The binder covered a patch of mostly β-strand surface on the chemotaxis protein CheW from Caldilineaceae, where exposed nonpolar side chains lay among charged ones. It was an 80-residue helical minibinder that faced this patch with its second and third helices.

Target sequence: MQAILFCLDEDEYGFDILSVLEVVRMVALTPLPDRPEWLSGVVNLRGHVIPVIDLRRRLHLPPHMPDLNTPIIIAQSADRPFGVVVDRLDTVIELGGDVVEQLAMPGREQGALVAGLAHLGHRVVKLLNVDALAAAIPVIG

Starting binder sequence: RIRELMTRLRKEFEAVARKMIRDGDFSPEDLLDLLLDLQEKGRDIVRENGPDDEEAREFLRDVLLLWRDFYAELERRRNQ

The predicted pose of the binder on its target:
């Protein structure tokens, strides 16, 4: 499978590229009332209101203030688009099945969000479960 | 017709990216800027010609694969 890689804090993460719709730059988000801390707000993207996740907060990582070069990856699960704020884009890689299939069962909350681990030489990449991320987002509108 | 316009845009993207690599020193931010510019131009073409969002999504995947190829070439040059 092919994965888009990105960085959060000191670690690398990735999505299945088939789940990615586009990449955009950080823009001002419209806050939502009575929301989980990790739901940064919504963005209007060509007439579509798209919820945006602060992925650092969703994964319980130290907070980070985004800037004008901070990317937002727009992903989709079951025709529901959502955005994730990441520190920096990395690249797209091809992953062999045996590298991904060695994901143990993490046994924690983060384990439900992490679908697998990929060992790329000296690097370890955490592959995220796009559907699990999307499932927790309140329906908007 | 839309596919033909997208193919021309990909060739322009490749030419610009090849020039950046040939000229040497460029940053990951420069590559991100190039990716975003290509997405915007592709989206404009799709919007002006009225195709559905599926064609736009397929084009984005092609851009991301091109990004992979250029990122891999950049890493190769750093390791030499």
């Amino acid at each position: 499978m092919q994965a888009i890689l990105f960085c959060l804090d000191e670690d690398e993460y990735g999505f299945d590229i088939l789940s990615v719709l586009e990449v955009v730059r950080m823009v001002a988000l419209t806050p939502l009332p009575d929301r989980p801390e990790w739901l940064s707000g919504v963005v209007n993207l060509r007439g579509h209101v798209i919820p945006v996740i602060d992925l650092r907060r969703r994964l319980h990582l130290p907070p980070h203030m985004p800037d004008l070069n901070t990317p937002i990856i727009i992903a989709q699960s079951a025709d529901r688009p959502f955005g994730v704020v990441v520190d920096r884009l990395d690249t797209v890689i091809e992953l062999g099945g045996d590298v991904v299939e060695q994901l143990a069962m993490p046994g924690r909350e983060q384990g439900a969000l992490v679908a697998g681990l990929a060992h790329l030489g000296h690097r370890v990449v955490k592959l995220l479960n796009v559907d699990a991320l999307a499932a927790a987002i309140p329906v908007i509108g | 017709r839309i596919r033909e316009l997208m193919t021309r845009l990909r060739k322009e993207f490749e030419a610009v990216a090849r020039k950046m690599i040939r000229d040497g020193d460029f940053s990951p931010e420069d590559l991100l800027d190039l990716l975003l510019d290509l997405q915007e131009k592709g989206r404009d073409i799709v919007r002006e010609n009225g195709p559905d969002d599926e064609e736009a999504r397929e084009f984005l995947r092609d851009v991301l694969l091109l990004w992979r190829d250029f990122y891999a070439e950049l890493e190769r040059r750093r390791n030499q």

All structures were computer models, and effects on binding were predicted from them rather than measured. Each step mutated the working design, the best binder found up to that point.

Step 1 introduced P28D+L32F+Y71R. Binder Pro28 had made no lasting contact, Leu32 had grazed target Val23, Asn69 and Leu89, and Tyr71 had rested on target Asp90 and Thr91, hydrogen-bonding to the former. Scoring placed the variant far above the starting design in predicted binding, and it became the working design. Phe32 packed against target Val23, Arg25, Asn69, Pro71 and Leu89, while Arg71 formed a salt bridge and a backbone hydrogen bond with Asp90. Asp28 stayed clear. Fuller packing and charge pairing probably helped, although their contributions were not separated.

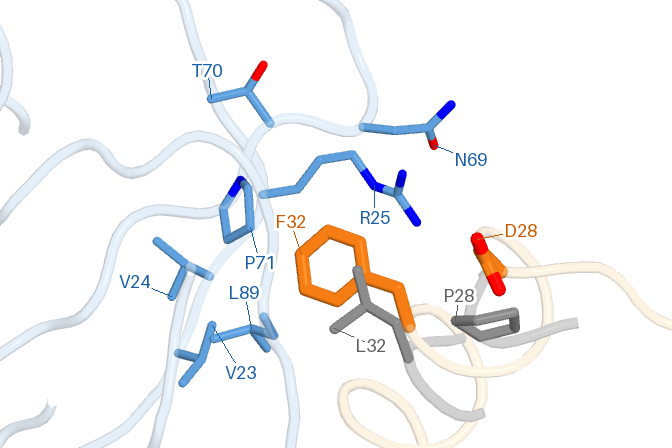
L32F and P28D near target Val23, Arg25, Asn69, Pro71 and Leu89, with old side chains gray, new ones orange and target residues blue. Only one of the repeated predictions is pictured each time, with dashes for its possible hydrogen bonds; the description keeps to bonds found in a majority of the models.

Step 2 tested L35M+L36I+R57Y. Binder Leu35 had lain against target Val23, Leu36 against Val24 and Arg25, and Arg57 had brushed Gln76. This form was predicted to grip the target far less tightly. Met35 retained Val23, but Ile36 lost Arg25 and Tyr57 only skimmed target Leu18. Branching close to the backbone may have fitted position 36 poorly.

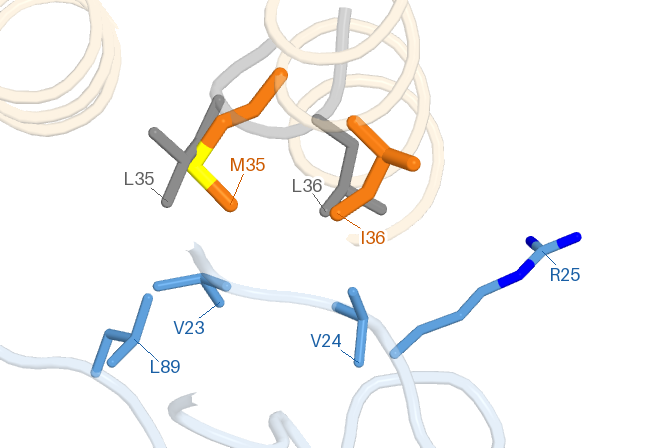
L36I and L35M with target Val23, Val24, Arg25 and Leu89.

Step 3 made E29A+R61E, where binder Glu29 had touched target Asn69 and Arg61 had covered Ile17 and Leu18. Predicted binding got much worse. The binder adopted a different pose, with Ala29 grazing target Thr91 and Val92 and Glu61 grazing Arg46. The shorter, acidic glutamate was probably a poor substitute for arginine's long stem on nonpolar residues.

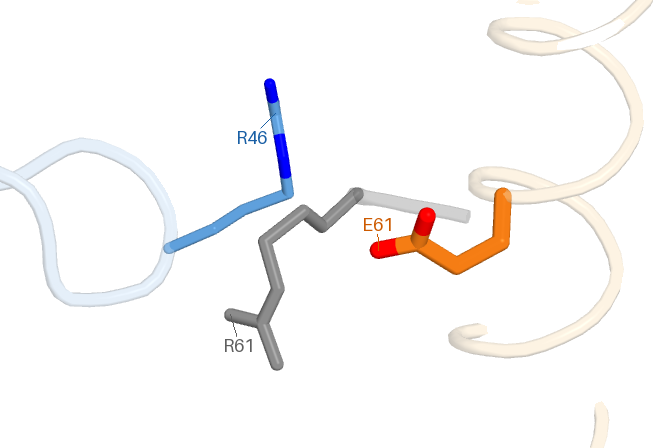
R61E near target Arg46, with the old binder laid onto the new pose.

Step 4 combined D33Y+R61V+R68F. Binder Asp33 had formed a salt bridge with target Arg25, Arg61 had covered Ile17 and Leu18, and Arg68 had rested on Val92. The computed result was a large loss of binding. The variant could not be placed reliably, so its contacts were unknown, although tyrosine could not have preserved the charge pair.

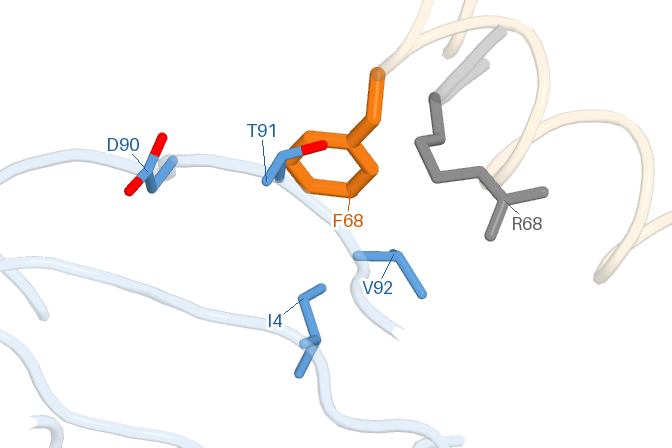
R68F overlaid on the earlier pose, with target Ile4, Asp90, Thr91 and Val92.

Step 5 applied E29R+L64F+R68I to binder residues that had contacted target Asn69, Ile17 and Val92, respectively. The mutations greatly weakened predicted binding. Phe64 reached target Ile4, Ile17, Val20 and Val23, and Ile68 kept Val92, but Arg29 sat close to target Arg25. Charge repulsion, along with packing lost at binder Phe32, Arg61 and Leu65, may have outweighed the ring's added contacts.

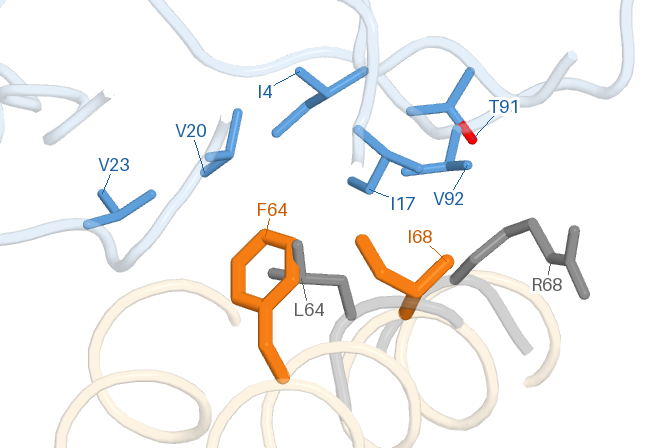
L64F and R68I with target Ile4, Ile17, Val20, Val23, Thr91 and Val92.

Step 6 examined F32R+R71A, replacing the binder's ring between target Val23, Pro71 and Leu89 and its salt bridge to Asp90. Against the working design, the variant ranked lower for predicted binding. The pose shifted, and Arg32 hydrogen-bonded to the Leu89 backbone but approached the like-charged target Arg88. Ala71 hardly reached the target. New salt bridges from binder Asp37 and Glu40 to target Arg25 apparently did not compensate.

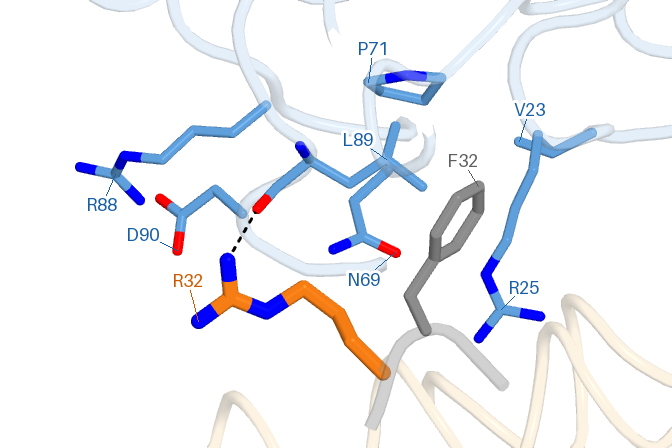
F32R with target Val23, Arg25, Pro71, Arg88 and Leu89.

Step 7 introduced L9V+R68G. Binder Leu9, in the first helix, had no persistent target contact, whereas Arg68 had rested on target Val92. Predicted binding came out about level, and the working design was kept. Val9 remained uninvolved and Gly68 made only glancing contact, but binder Trp67 now packed on Val92, perhaps standing in for the arginine.

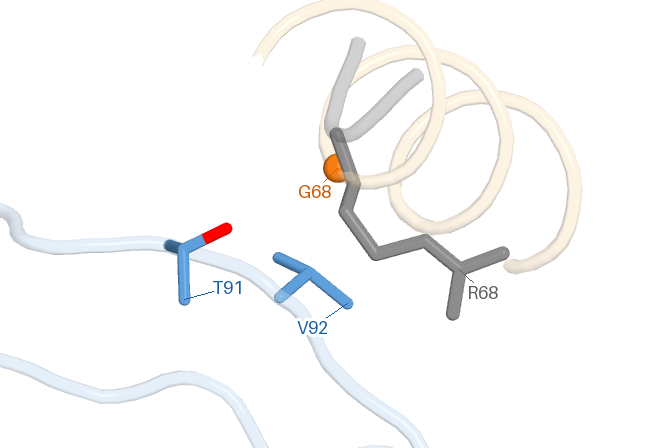
R68G with target Thr91 and Val92.

Step 8 paired E29A+R71A, at binder residues that had engaged target Asn69 and Asp90. This form was expected to hold the target far less tightly. Ala29 scarcely touched Asn69, and Ala71 made no sustained contact. Removing the salt bridge and backbone hydrogen bond was a likely cost, though the truncation at position 29 could also have contributed.

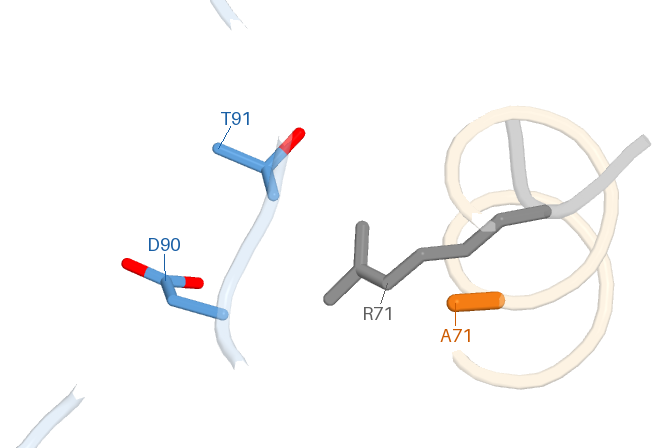
R71A with target Asp90 and Thr91.

Step 9 tested Q39L+R61G. Binder Gln39 had packed on target Glu22 and hydrogen-bonded to the Val23 backbone, while Arg61 had covered Ile17 and Leu18. Modelled binding became much worse, and no dependable pose emerged. Leucine's side chain could not supply that hydrogen bond, and glycine offered no side chain for packing, so either might have been responsible.

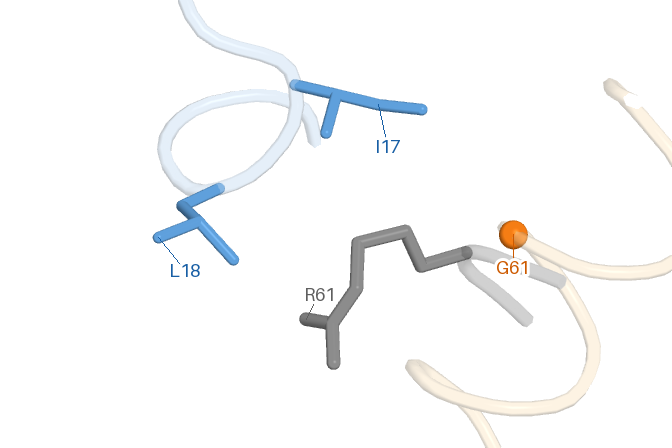
R61G overlaid on the earlier pose, with target Ile17 and Leu18.

Step 10 made Q39F+R61I at the same binder positions, which had engaged target Glu22 and Val23, and Ile17 and Leu18. The prediction was a large loss. Ile61 preserved both nonpolar contacts, and Phe39 packed on Glu22 and Val23 without the hydrogen bond. This suggested that the target's backbone there favored a polar partner over added bulk.

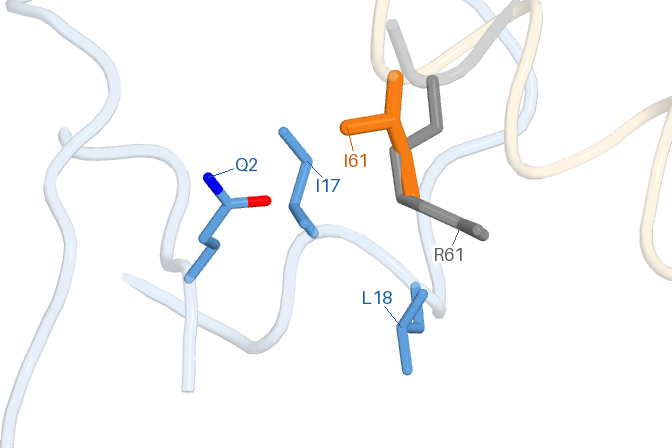
R61I with target Gln2, Ile17 and Leu18.

Step 11 combined L35F+L36V. Binder Leu35 had touched target Val23, and Leu36 had spanned Val24 and Arg25. The pair sharply weakened computed binding. Phe35 additionally reached target Leu89, but Val36 lost Val24. Like isoleucine, valine covered only part of leucine's footprint, although crowding by the new ring could not be excluded.

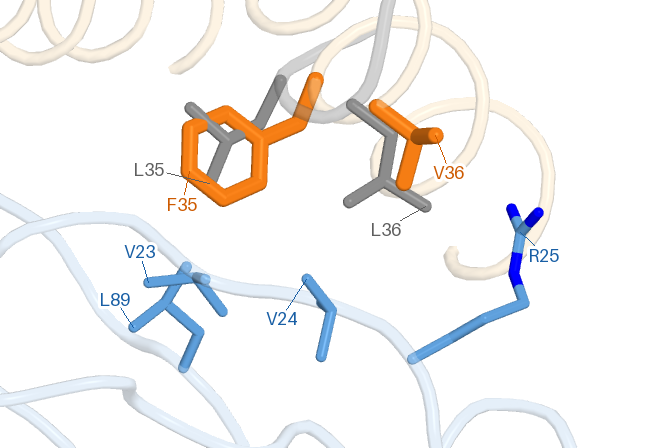
L35F and L36V with target Val23, Val24, Arg25 and Leu89.

Step 12 applied E29Q+R43E. Binder Glu29 had touched target Asn69, and Arg43 had formed a salt bridge with Glu22 while lying near Arg46. The variant ranked far below the working design for predicted binding and had no trustworthy placement. Reversing the charge opposite Glu22 plausibly cost more than any attraction to Arg46 returned.

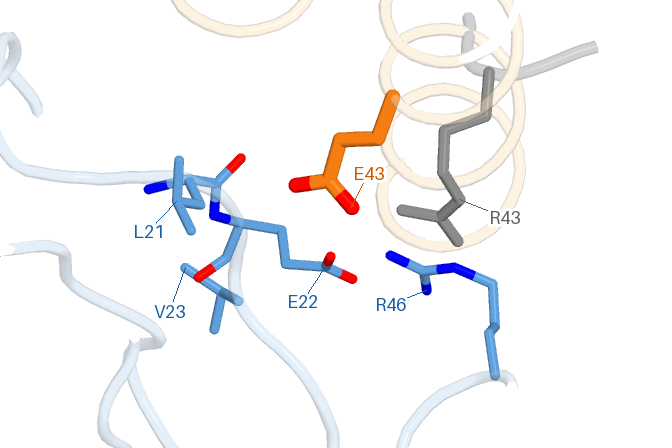
R43E overlaid on the earlier pose, with target Leu21, Glu22, Val23 and Arg46.

Step 13 introduced L64F+A72S. Binder Leu64 had packed only on target Ile17, and Ala72 had no regular contact. Scoring put predicted binding above that of the working design, which this variant replaced. Phe64 spread across target Ile4, Ile17, Val20, Glu22 and Val23, while Ser72 stayed off the interface. Broader coverage of this largely nonpolar patch was the likelier explanation, and the loss in step 5 therefore probably arose from the accompanying mutations.

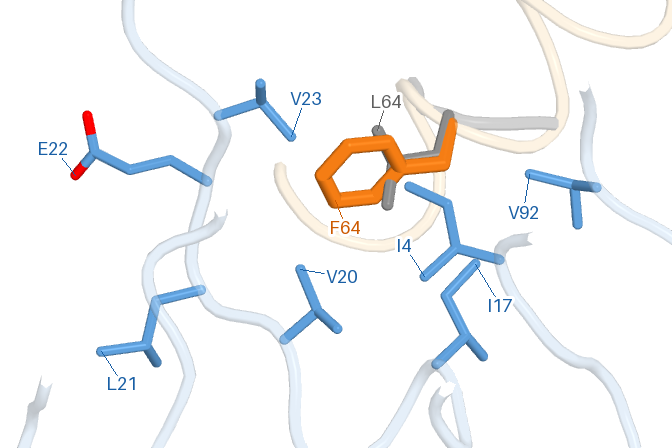
L64F with target Ile4, Ile17, Val20, Glu22 and Val23.

Step 14 examined L36E+R43P+W67N. Binder Leu36 had lain on target Val24 and Arg25, Arg43 had paired with Glu22, and Trp67 had packed on Thr91. This form was predicted to grip much more weakly, and its pose was uncertain. Two hydrophobic side chains and a charge pair were removed together, and proline may also have distorted the second helix.

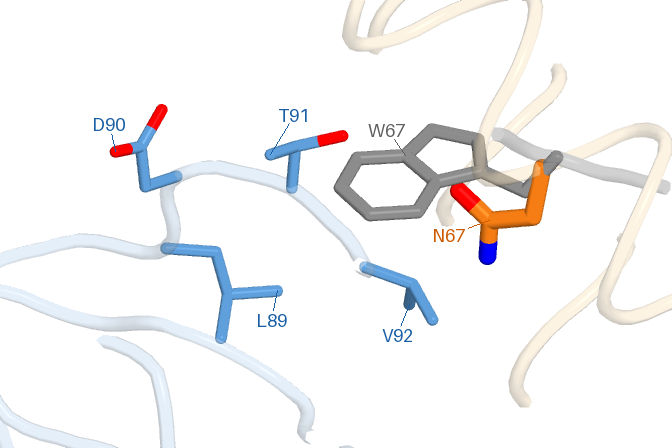
W67N overlaid on the earlier pose, with target Leu89, Asp90, Thr91 and Val92.

Step 15 tested E29Q+R43K+L65N. Binder Glu29 had hydrogen-bonded to target Asn69, Arg43 had paired with Glu22, and Leu65 had packed on Gln2. Predicted binding got worse. Gln29 and Lys43 preserved those interactions, and Asn65 hydrogen-bonded to Gln2, though binder Leu36 lost target Val24. The contacts did not clearly explain the decline.

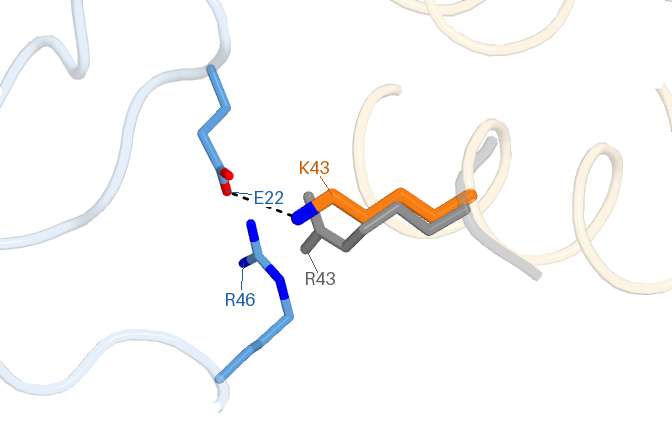
R43K with target Glu22 and Arg46.

Step 16 made Q39H+F64K, replacing the binder's hydrogen-bond partner for the target Val23 backbone and its ring over Ile4, Ile17 and Val20. The computed outcome was a large loss, with no credible pose. Lysine would have brought a charge onto a nonpolar patch, and histidine may have lacked glutamine's reach.

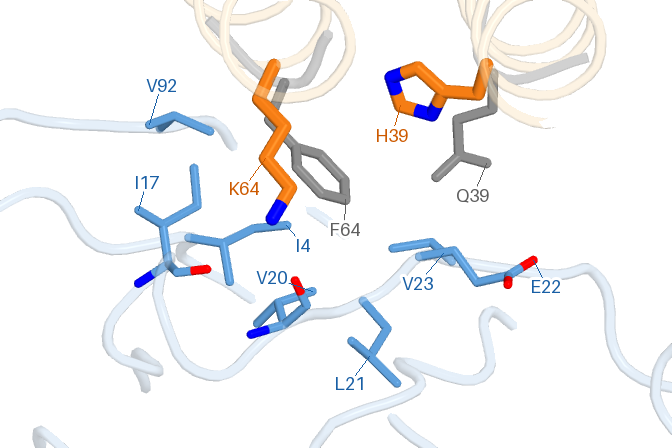
F64K and Q39H overlaid on the earlier pose, with target Ile4, Ile17, Val20, Glu22 and Val23.

Step 17 paired F64P+L65F. Binder Phe64 had covered the patch around target Ile17 and Val20, and Leu65 had touched Gln2. The mutations weakened predicted binding. Pro64 retained only Ile17, while Phe65 contacted target Gln2, Ile17 and Val92. The neighboring ring apparently could not offset the lost packing or any strain from proline in the third helix.

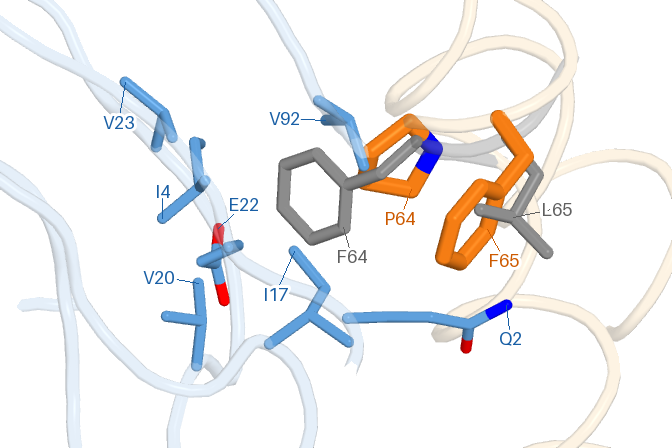
F64P and L65F with target Gln2, Ile4, Ile17, Val20 and Val92.

Step 18 introduced L31I+P51L. Neither binder Leu31, in the second helix, nor Pro51, in a loop, had made lasting target contact. The variant ranked higher for predicted binding and became the working design. Both new residues also stayed off the target. Binder Arg71 gained packing on target Asp90, while Glu29 lost its hydrogen bond to target Asn69 and Phe32 its contact there. These changes did not explain the gain, which may have been indirect.

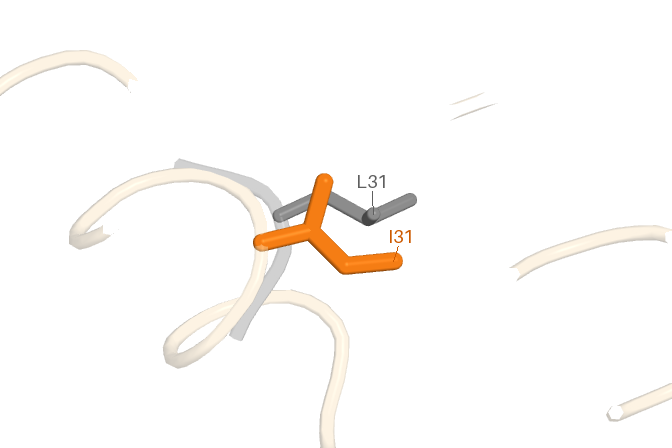
L31I, with no target residue close enough to be drawn.

Step 19 combined E58Q+F64L+R68G. Binder Glu58 had no sustained contact, Phe64 had covered target Ile4, Ile17 and Val20 through Val23, and Arg68 had rested on Val92. Predicted binding was about level, so the working design was retained. Gln58 stayed clear, Gly68 made little contact, and Leu64 packed on Val20 and Val92. Binder Leu65 picked up Ile17 and Val92, suggesting that the two leucines could share the ring's role in this setting.

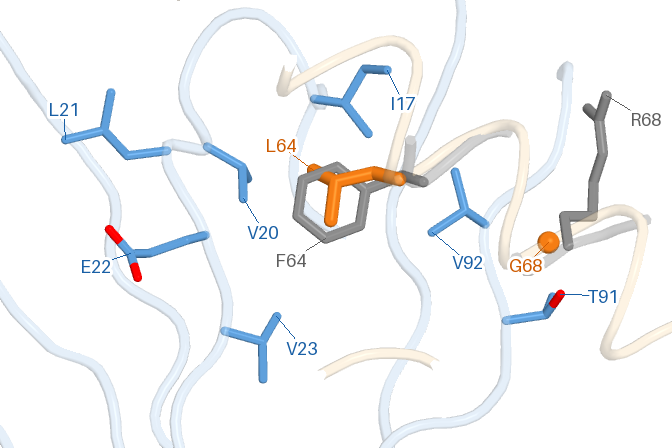
F64L and R68G with target Ile17, Val20, Val23, Thr91 and Val92.

The best design overall came from step 18 and carried P28D+L31I+L32F+P51L+L64F+Y71R+A72S. Its predicted binding far exceeded that of the starting design, and its interface was modelled with confidence.

Final binder sequence: RIRELMTRLRKEFEAVARKMIRDGDFSDEDIFDLLLDLQEKGRDIVRENGLDDEEAREFLRDVFLLWRDFRSELERRRNQ

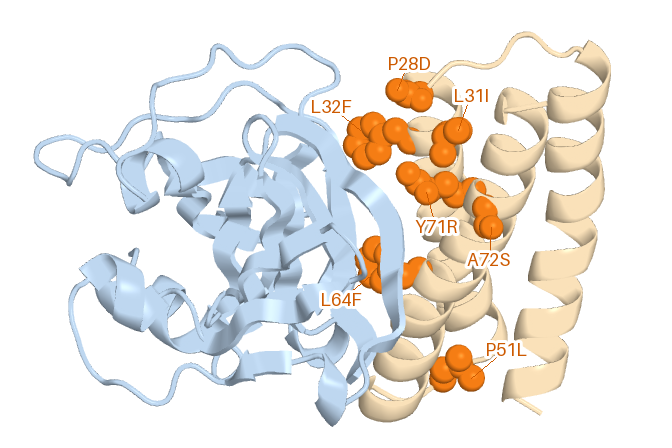
The whole final complex, with the target pale blue, the binder pale orange and side chains that differ from the start as orange spheres.

Although no mutation was tested alone, the predictions favored two hydrophobic anchors: phenylalanine at binder position 32, against target Val23, Pro71 and Leu89, and a large nonpolar residue at 64, over Ile4, Ile17 and Val20. Phenylalanine served at 64, though leucine matched it in one combination. Binder Leu35, Leu36, Arg61 and Trp67 supplied the surrounding packing, while position 68 tolerated glycine.

The favored polar contacts joined binder Asp33 to target Arg25, Arg43 to Glu22, Arg71 to Asp90, and Gln39 to the Val23 backbone, with binder Glu29 resting against target Asn69. The predictions argued against positive charge at binder positions 29, 32 or 64, negative charge at 43 or 61, β-branched residues at 36, alanine at 29 or 71, replacement of Gln39, and proline within the contacting helices.